Designing an antibody against a C-deglycosylation enzyme beta subunit

How does an antibody grip a patch of loops where aromatic rings lie among charged side chains? Tyrosines offer flat faces for packing, but their hydroxyls need hydrogen bonds, and a buried charge needs a partner. This site, on the beta subunit of a C-deglycosylation enzyme from Bacillota, poses that problem. All structures and outcomes here are a structural model's predictions, unverified by experiment.

Target: MNDKYIIVENSMENTIQEDGVQVFQFRIRIPYYEGVPFSQIDFIRAFVDGREIAPEDLRVVAKTGEVFRMEELSTCLNFFWEYGEGLQIRVMRGGLPRGKHRLDVEAAIRVIYAPKGFGTRAYREFEIV

Starting antibody Fv: VH: QVQLQQSGPGLVKPSGTLSLTCAVSGASSKFFIIWSWVRQSPGRGLEWIGGIHNSGRIKYSPSLKSRVTMSVDQPKNQFSLHLTSVTAADTAVYYCARIEGFDAYWGQGTLVTVSS VL: DIQLTQSPSSLSVSVGDRVTITCRASQAIGKKLAWYQQKPGKAPKLLLYAADLLQSGVPSRFSGSGSGTDFTLTISSLQPEDFATYYCQHVGLRWFFGGGTKVEIK

This is the structural model for those sequences.
Amino acid sequence: MNDKYIIVENSMENTIQEDGVQVFQFRIRIPYYEGVPFSQIDFIRAFVDGREIAPEDLRVVAKTGEVFRMEELSTCLNFFWEYGEGLQIRVMRGGLPRGKHRLDVEAAIRVIYAPKGFGTRAYREFEIV
Amino acid sequence: QVQLQQSGPGLVKPSGTLSLTCAVSGASSKFFIIWSWVRQSPGRGLEWIGGIHNSGRIKYSPSLKSRVTMSVDQPKNQFSLHLTSVTAADTAVYYCARIEGFDAYWGQGTLVTVSS
Amino acid sequence: DIQLTQSPSSLSVSVGDRVTITCRASQAIGKKLAWYQQKPGKAPKLLLYAADLLQSGVPSRFSGSGSGTDFTLTISSLQPEDFATYYCQHVGLRWFFGGGTKVEIK
Repeated sequence: MNDKYIIVENSMENTIQEDGVQVFQFRIRIPYYEGVPFSQIDFIRAFVDGREIAPEDLRVVAKTGEVFRMEELSTCLNFFWEYGEGLQIRVMRGGLPRGKHRLDVEAAIRVIYAPKGFGTRAYREFEIV
Repeated sequence: QVQLQQSGPGLVKPSGTLSLTCAVSGASSKFFIIWSWVRQSPGRGLEWIGGIHNSGRIKYSPSLKSRVTMSVDQPKNQFSLHLTSVTAADTAVYYCARIEGFDAYWGQGTLVTVSS
Repeated sequence: DIQLTQSPSSLSVSVGDRVTITCRASQAIGKKLAWYQQKPGKAPKLLLYAADLLQSGVPSRFSGSGSGTDFTLTISSLQPEDFATYYCQHVGLRWFFGGGTKVEIK
């Protein structure tokens, strides 16, 4: 199953953080009909070229600029993953080399009446230029 | 290719029950699915009747809630509408719709006339 | 409940014209708005979702903008096949539709 719409097209890119360190980032859309607070993110998993990025190397970046580690999300009641808007995910493993790559994502949320791990997966191939 | 085919009678007597079925073909397993019924009086706008999310959550339009029932038969991939105690005001074209993520699929429409 | 008010209710226009249709929500809805096109005797066809994202297969002359309460559908250069009625819709588990905008040949 590949729900491509949850990976924002053309969002996979290298960028430079304020500290001068290059990182890889991408954006994902919520797999639901409405937004949820960050505290209702069950998990986000990312795989680059078939290798899982360790959760400690992932960051969630709020629209207002706040950067959260995955373990910090459970207490984030005032930050929202909104419908139709891309949630910025940062991979703290340096930038990707130029060339073709593949991103796989699994994303799950906690909502009323849904079982644990209520979510889906997607992949996209892309190129770093 | 996802296709929605509607079936059901196009003529219903006043105080009777309007019953429609929407059969889905070509659908694959998807995480985000909403089923919906929408109606449109001739020459007028679109009116939402109700919907079912594949998590089992159901909502009906408040104005129709007392008279409407919807259900999904998952093995048959069928989505049904029942509207009781109909009057001439319920005469409309009825559409089923299926949302898969951000894709939308609609049935062909069924004109239902409430007349004696 | 959310009310969607479309303006204008109808337009009389010529091929090649720039067409602008607006939709105003009674409360902020973020980007939870879609645009549909409907021709006589046909089911509605999705044009745009999430306020400004173009559905696959829809010509690039269609565009959308807005967030919150005020939304716009634009047809940059109207084509003969674009004469139709256009609806805005608040998306979610509950659906709300605007009253429609009929785009007619002048």

Numbering is sequential along each chain. Antibody residues carry HC or LC, for heavy or light chain; unprefixed residues are the target's. Each round mutates the parent, the best design so far.

Round 1. What happens with HC F31L and LC V91I? In CDR-H1, HC F31 rests against P31, F118, G119 and T120, while LC V91 in CDR-L3 meets Y83. The pair ranks lower. The model cannot place it reliably, and either mutation could be responsible.

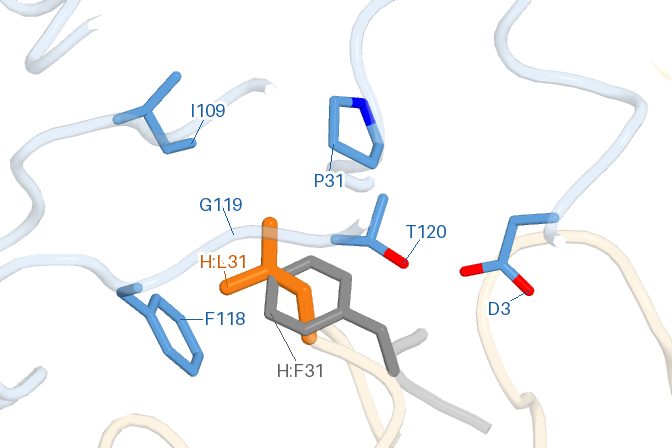
HC F31L near P31, F118 and T120, with the old side chain gray, the new one orange and the target's residues blue. Each close-up shows one of several predicted models, with close polar atoms joined by dashes; the text counts only contacts that most of the models share.

Round 2. And if HC F31L is paired with HC I34L, whose isoleucine lies against Y33? This variant also comes out behind in the prediction. Its position is uncertain, leaving the lost ring and the shifted branch both suspect.

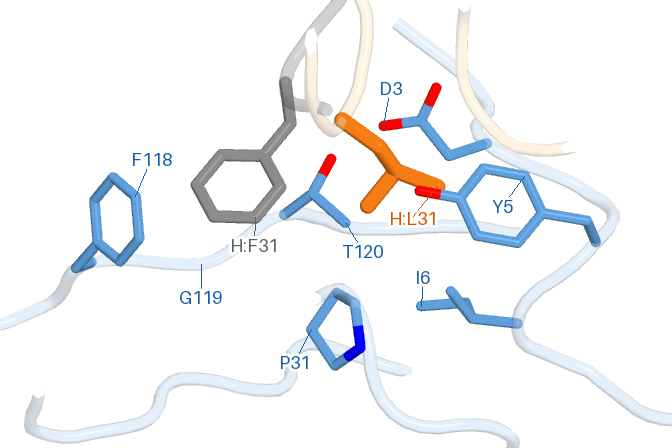
HC F31L overlaid on the parent's pose, near P31, F118 and T120.

Round 3. How does HC H53D fare, replacing a CDR-H2 histidine that contacts Y32, Y33 and F118? It is predicted to be beneficial and becomes the parent. The aspartate only grazes Y33, while LC L53 gains contact with R29. Perhaps the shorter side chain lets the antibody settle differently.

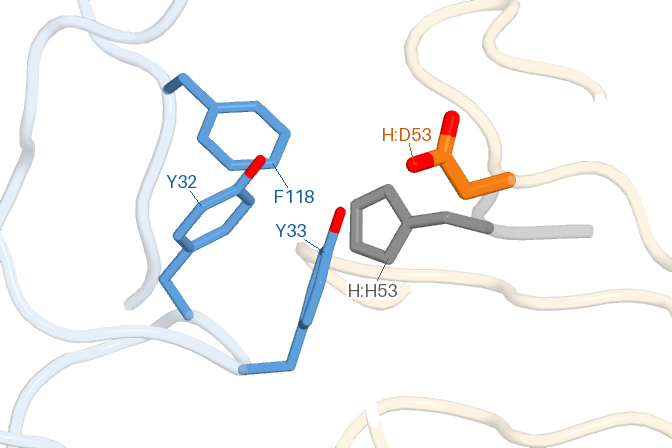
HC H53D beside Y32, Y33 and F118.

Round 4. What about HC F32P with LC K31L? The phenylalanine sits against Y32 and Y33; the CDR-L1 lysine brushes Y83 and G84. The variant ranks far lower, with no dependable placement. Proline removes an aromatic face and constrains the backbone, a plausible but unisolated cause.

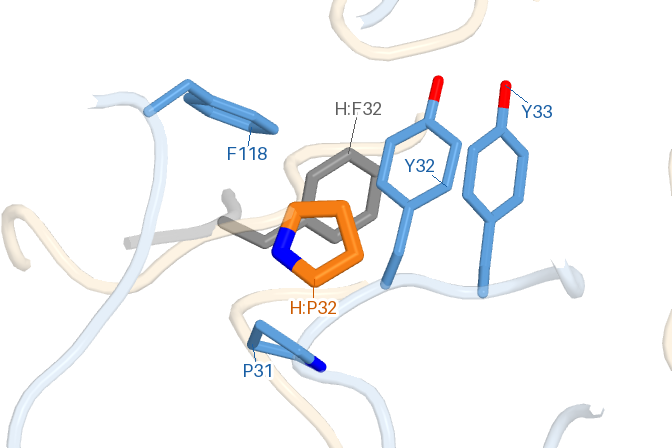
HC F32P near P31, Y32, Y33 and F118.

Round 5. Suppose HC F32W enlarges that ring, while HC R57K replaces a CDR-H2 arginine hydrogen-bonded to Y33? The pair outperforms the parent in silico, and both mutations stay. Tryptophan keeps Y32 and Y33 and reaches F118, whereas lysine scarcely meets Y33. The broader ring may outweigh the lost bond, though the effects are not separated.

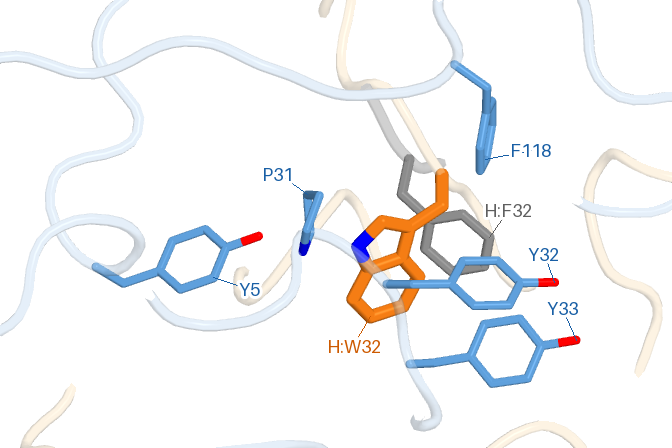
HC F32W among Y32, Y33 and F118.

Round 6. What follows from HC W32D and LC L93R, changing that tryptophan and a CDR-L3 leucine lying against Y33? The result is a much poorer predicted binder that the model cannot dock convincingly. Both mutations put charge where nonpolar surface met aromatic rings, probably making burial costly.

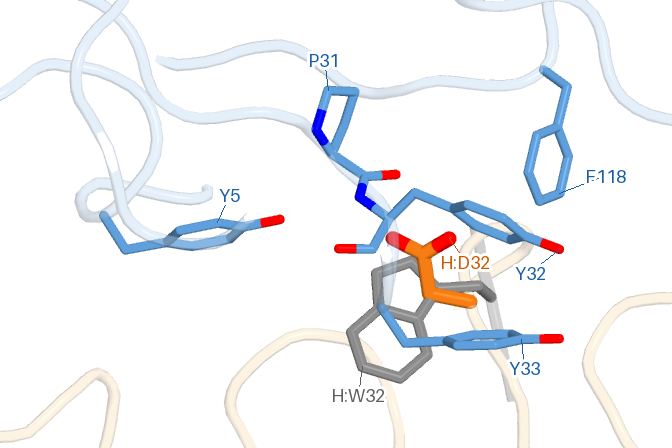
HC W32D overlaid on the parent's pose, near Y32, Y33 and F118.

Round 7. How do HC K57W and HC F102W compare? The lysine skims Y33, and the CDR-H3 phenylalanine contacts Y5 and Y83. Together they are predicted to be strongly deleterious. No clear arrangement emerges; one or both tryptophans may be too bulky.

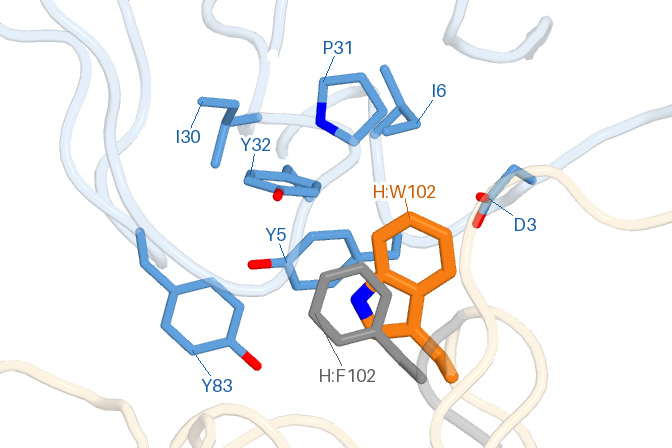
HC F102W near Y5, I30 and Y83.

Round 8. Does LC V91T matter, swapping a methyl for a hydroxyl on the valine against Y83? It ranks higher and is kept. Yet threonine hardly reaches Y83, HC F102 loses Y83, and LC K32 loses E34. The contacts do not explain the gain.

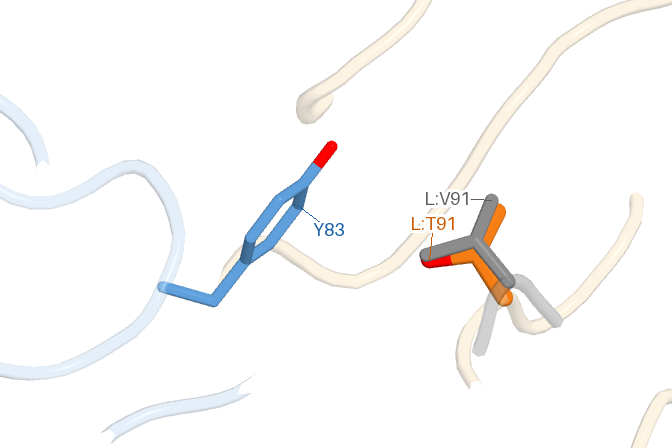
LC V91T beside Y83.

Round 9. What does LC L93Y do in place of the leucine against Y33? It comes out far behind in the prediction. The tyrosine makes only glancing contact with Y33, although LC K32 regains E34. This spot seems to suit a compact aliphatic group better than a long, rigid ring.

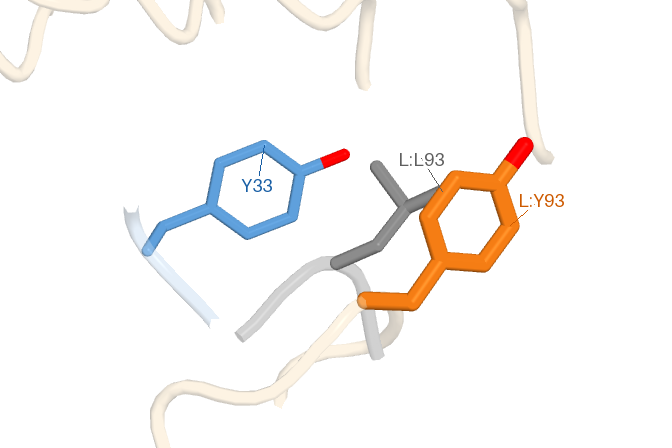
LC L93Y beside Y33.

Round 10. What about HC D53G, given that the parent's aspartate now nestles against Y33 and hydrogen-bonds to it? The mutation underperforms in silico. Glycine holds no lasting contact, and LC L93 also loses Y33. Smallness alone therefore seems insufficient: aspartate probably helps by pairing modest size with a hydrogen-bond acceptor.

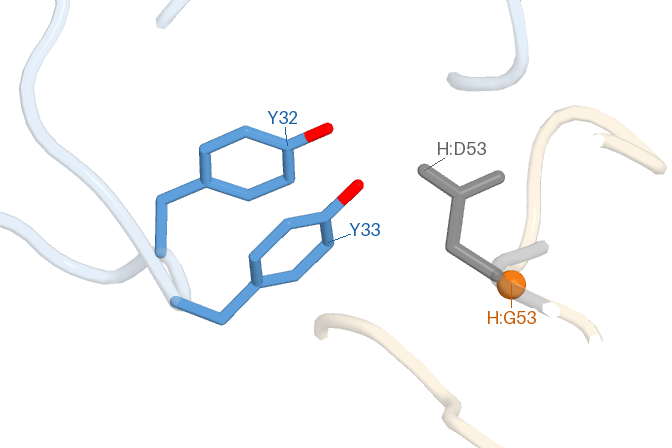
HC D53G near Y32 and Y33.

Round 11. Where do HC I34G and LC K32L lead? The isoleucine supports Y33, and the CDR-L1 lysine lies along Y83. The variant ranks much lower, and its placement is unresolved. Glycine may leave a cavity, and leucine cannot offer nearby E34 a positive charge; either could matter.

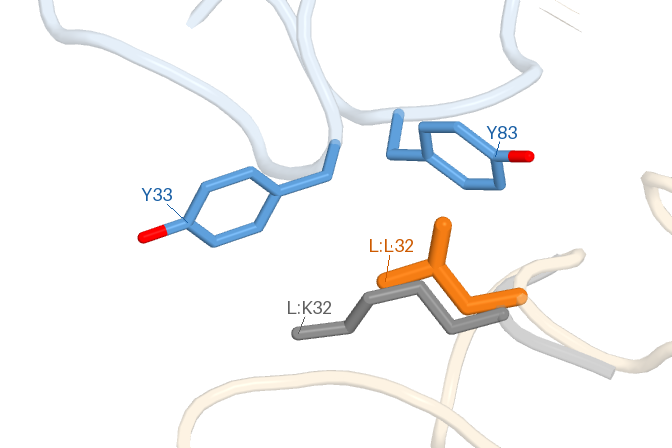
LC K32L overlaid on the parent's pose, near Y33 and Y83.

Round 12. How about HC F31T with LC A50D? The phenylalanine now leans on T120, and the CDR-L2 alanine on Y83. This is a far poorer predicted binder, with no trustworthy geometry. A carboxylate pressed against Y83 could be costly, but the threonine may share the blame.

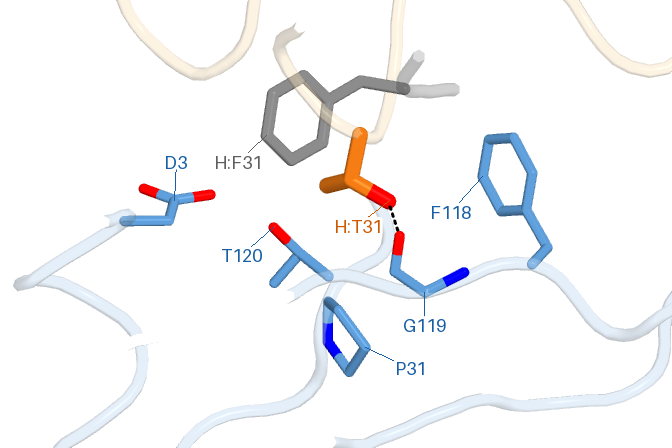
HC F31T near P31, F118 and T120.

Round 13. What does HC F31L do alone, replacing the ring against T120? It is predicted to be neutral, so the parent stands. Leucine brushes D3 and F118, and HC F102 recovers Y83. This casts suspicion on the partner mutations in rounds 1 and 2, although the parent has since changed.

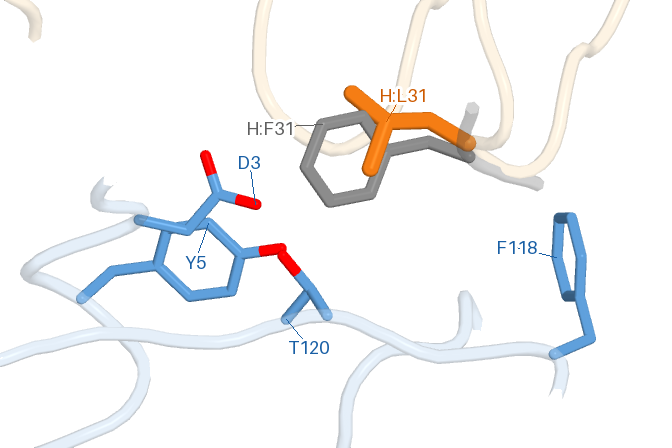
HC F31L near D3, F118 and T120.

Round 14. What comes of HC F102Y and HC D103S in CDR-H3? The phenylalanine contacts Y5, while the aspartate has no consistent target partner. The pair comes out ahead in the prediction and is carried forward. Tyrosine fits against Y5, I6, R29 and Y83 and hydrogen-bonds to the I30 backbone; serine grazes Y5. HC N54 gains F118, and LC K31 loses G84. The hydroxyl may anchor the ring without tryptophan's bulk, though removing the neighboring charge could also help.

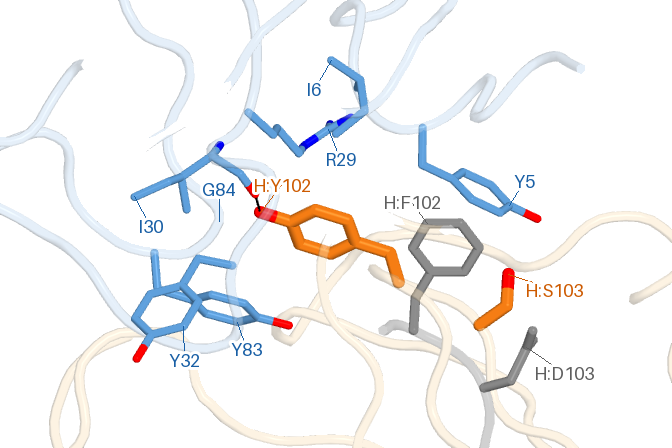
HC F102Y and HC D103S near Y5, I6, R29, I30 and Y83.

Round 15. What happens when HC K30Y, LC K31L and LC Y49M arrive together? HC K30 in CDR-H1 forms a salt bridge with D3, LC K31 skims Y83, G84 and E85, and framework residue LC Y49 meets Y83. The trio is a better predicted binder and becomes the parent. The new tyrosine lies against D3 and hydrogen-bonds to it, leucine settles onto G84 and E85, and methionine just reaches Y83. Added packing may repay the lost salt bridge, but no single mutation can claim credit. Leucine's acceptance here points toward proline as the trouble in round 4.

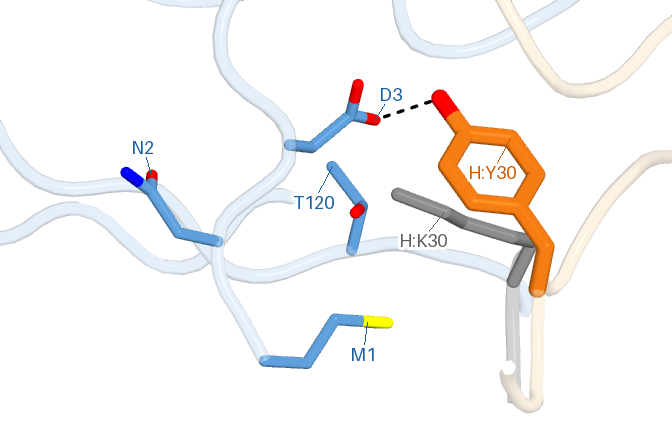
HC K30Y near M1, N2 and D3.

Round 16. How does HC F31I fare, with the phenylalanine now against F118? It ranks about level, and phenylalanine stays. Like leucine, isoleucine lightly touches D3 and F118, suggesting that this position accepts several sizable hydrophobic side chains.

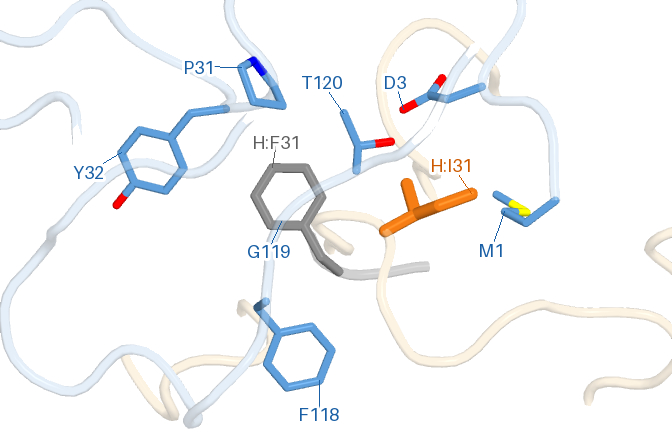
HC F31I near D3, F118 and T120.

The best design is the one from round 15, which ranks far above the start and has a confidently predicted interface. It carries HC K30Y, HC F32W, HC H53D, HC R57K, HC F102Y, HC D103S, LC K31L, LC Y49M and LC V91T.

Final sequence: VH: QVQLQQSGPGLVKPSGTLSLTCAVSGASSYFWIIWSWVRQSPGRGLEWIGGIDNSGKIKYSPSLKSRVTMSVDQPKNQFSLHLTSVTAADTAVYYCARIEGYSAYWGQGTLVTVSS VL: DIQLTQSPSSLSVSVGDRVTITCRASQAIGLKLAWYQQKPGKAPKLLLMAADLLQSGVPSRFSGSGSGTDFTLTISSLQPEDFATYYCQHTGLRWFFGGGTKVEIK

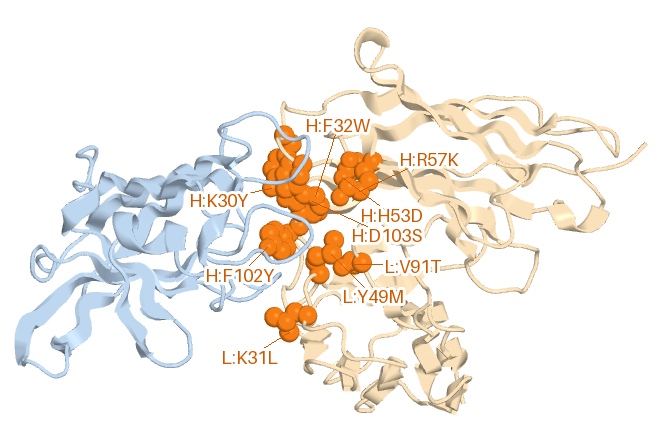
The final complex, with the target pale blue, the antibody pale orange and side chains that differ from the start as orange spheres.

What, then, does this target want? The predictions favor surrounding Y33 with a broad ring at HC W32, aliphatic side chains at HC I34 and LC L93, and a short acceptor at HC D53. HC W32 also covers P31 and Y32 and hydrogen-bonds to the P31 backbone. Among Y5, R29 and Y83, they favor HC Y102, whose ring packs while its hydroxyl can reach the I30 backbone. Small LC A50 and long LC K32 meet Y83, LC L31 covers G84 and E85, and HC Y30 engages D3. A hydrophobic residue at HC 31 need not be aromatic.

The predictions disfavor tyrosine at LC 93 and glycine at HC 53. With less certainty, because these mutations came in pairs, they also argue against proline or charge at HC 32, new charge at LC 50 or LC 93, glycine at HC 34, leucine at LC 32, and tryptophan at HC 57 or HC 102.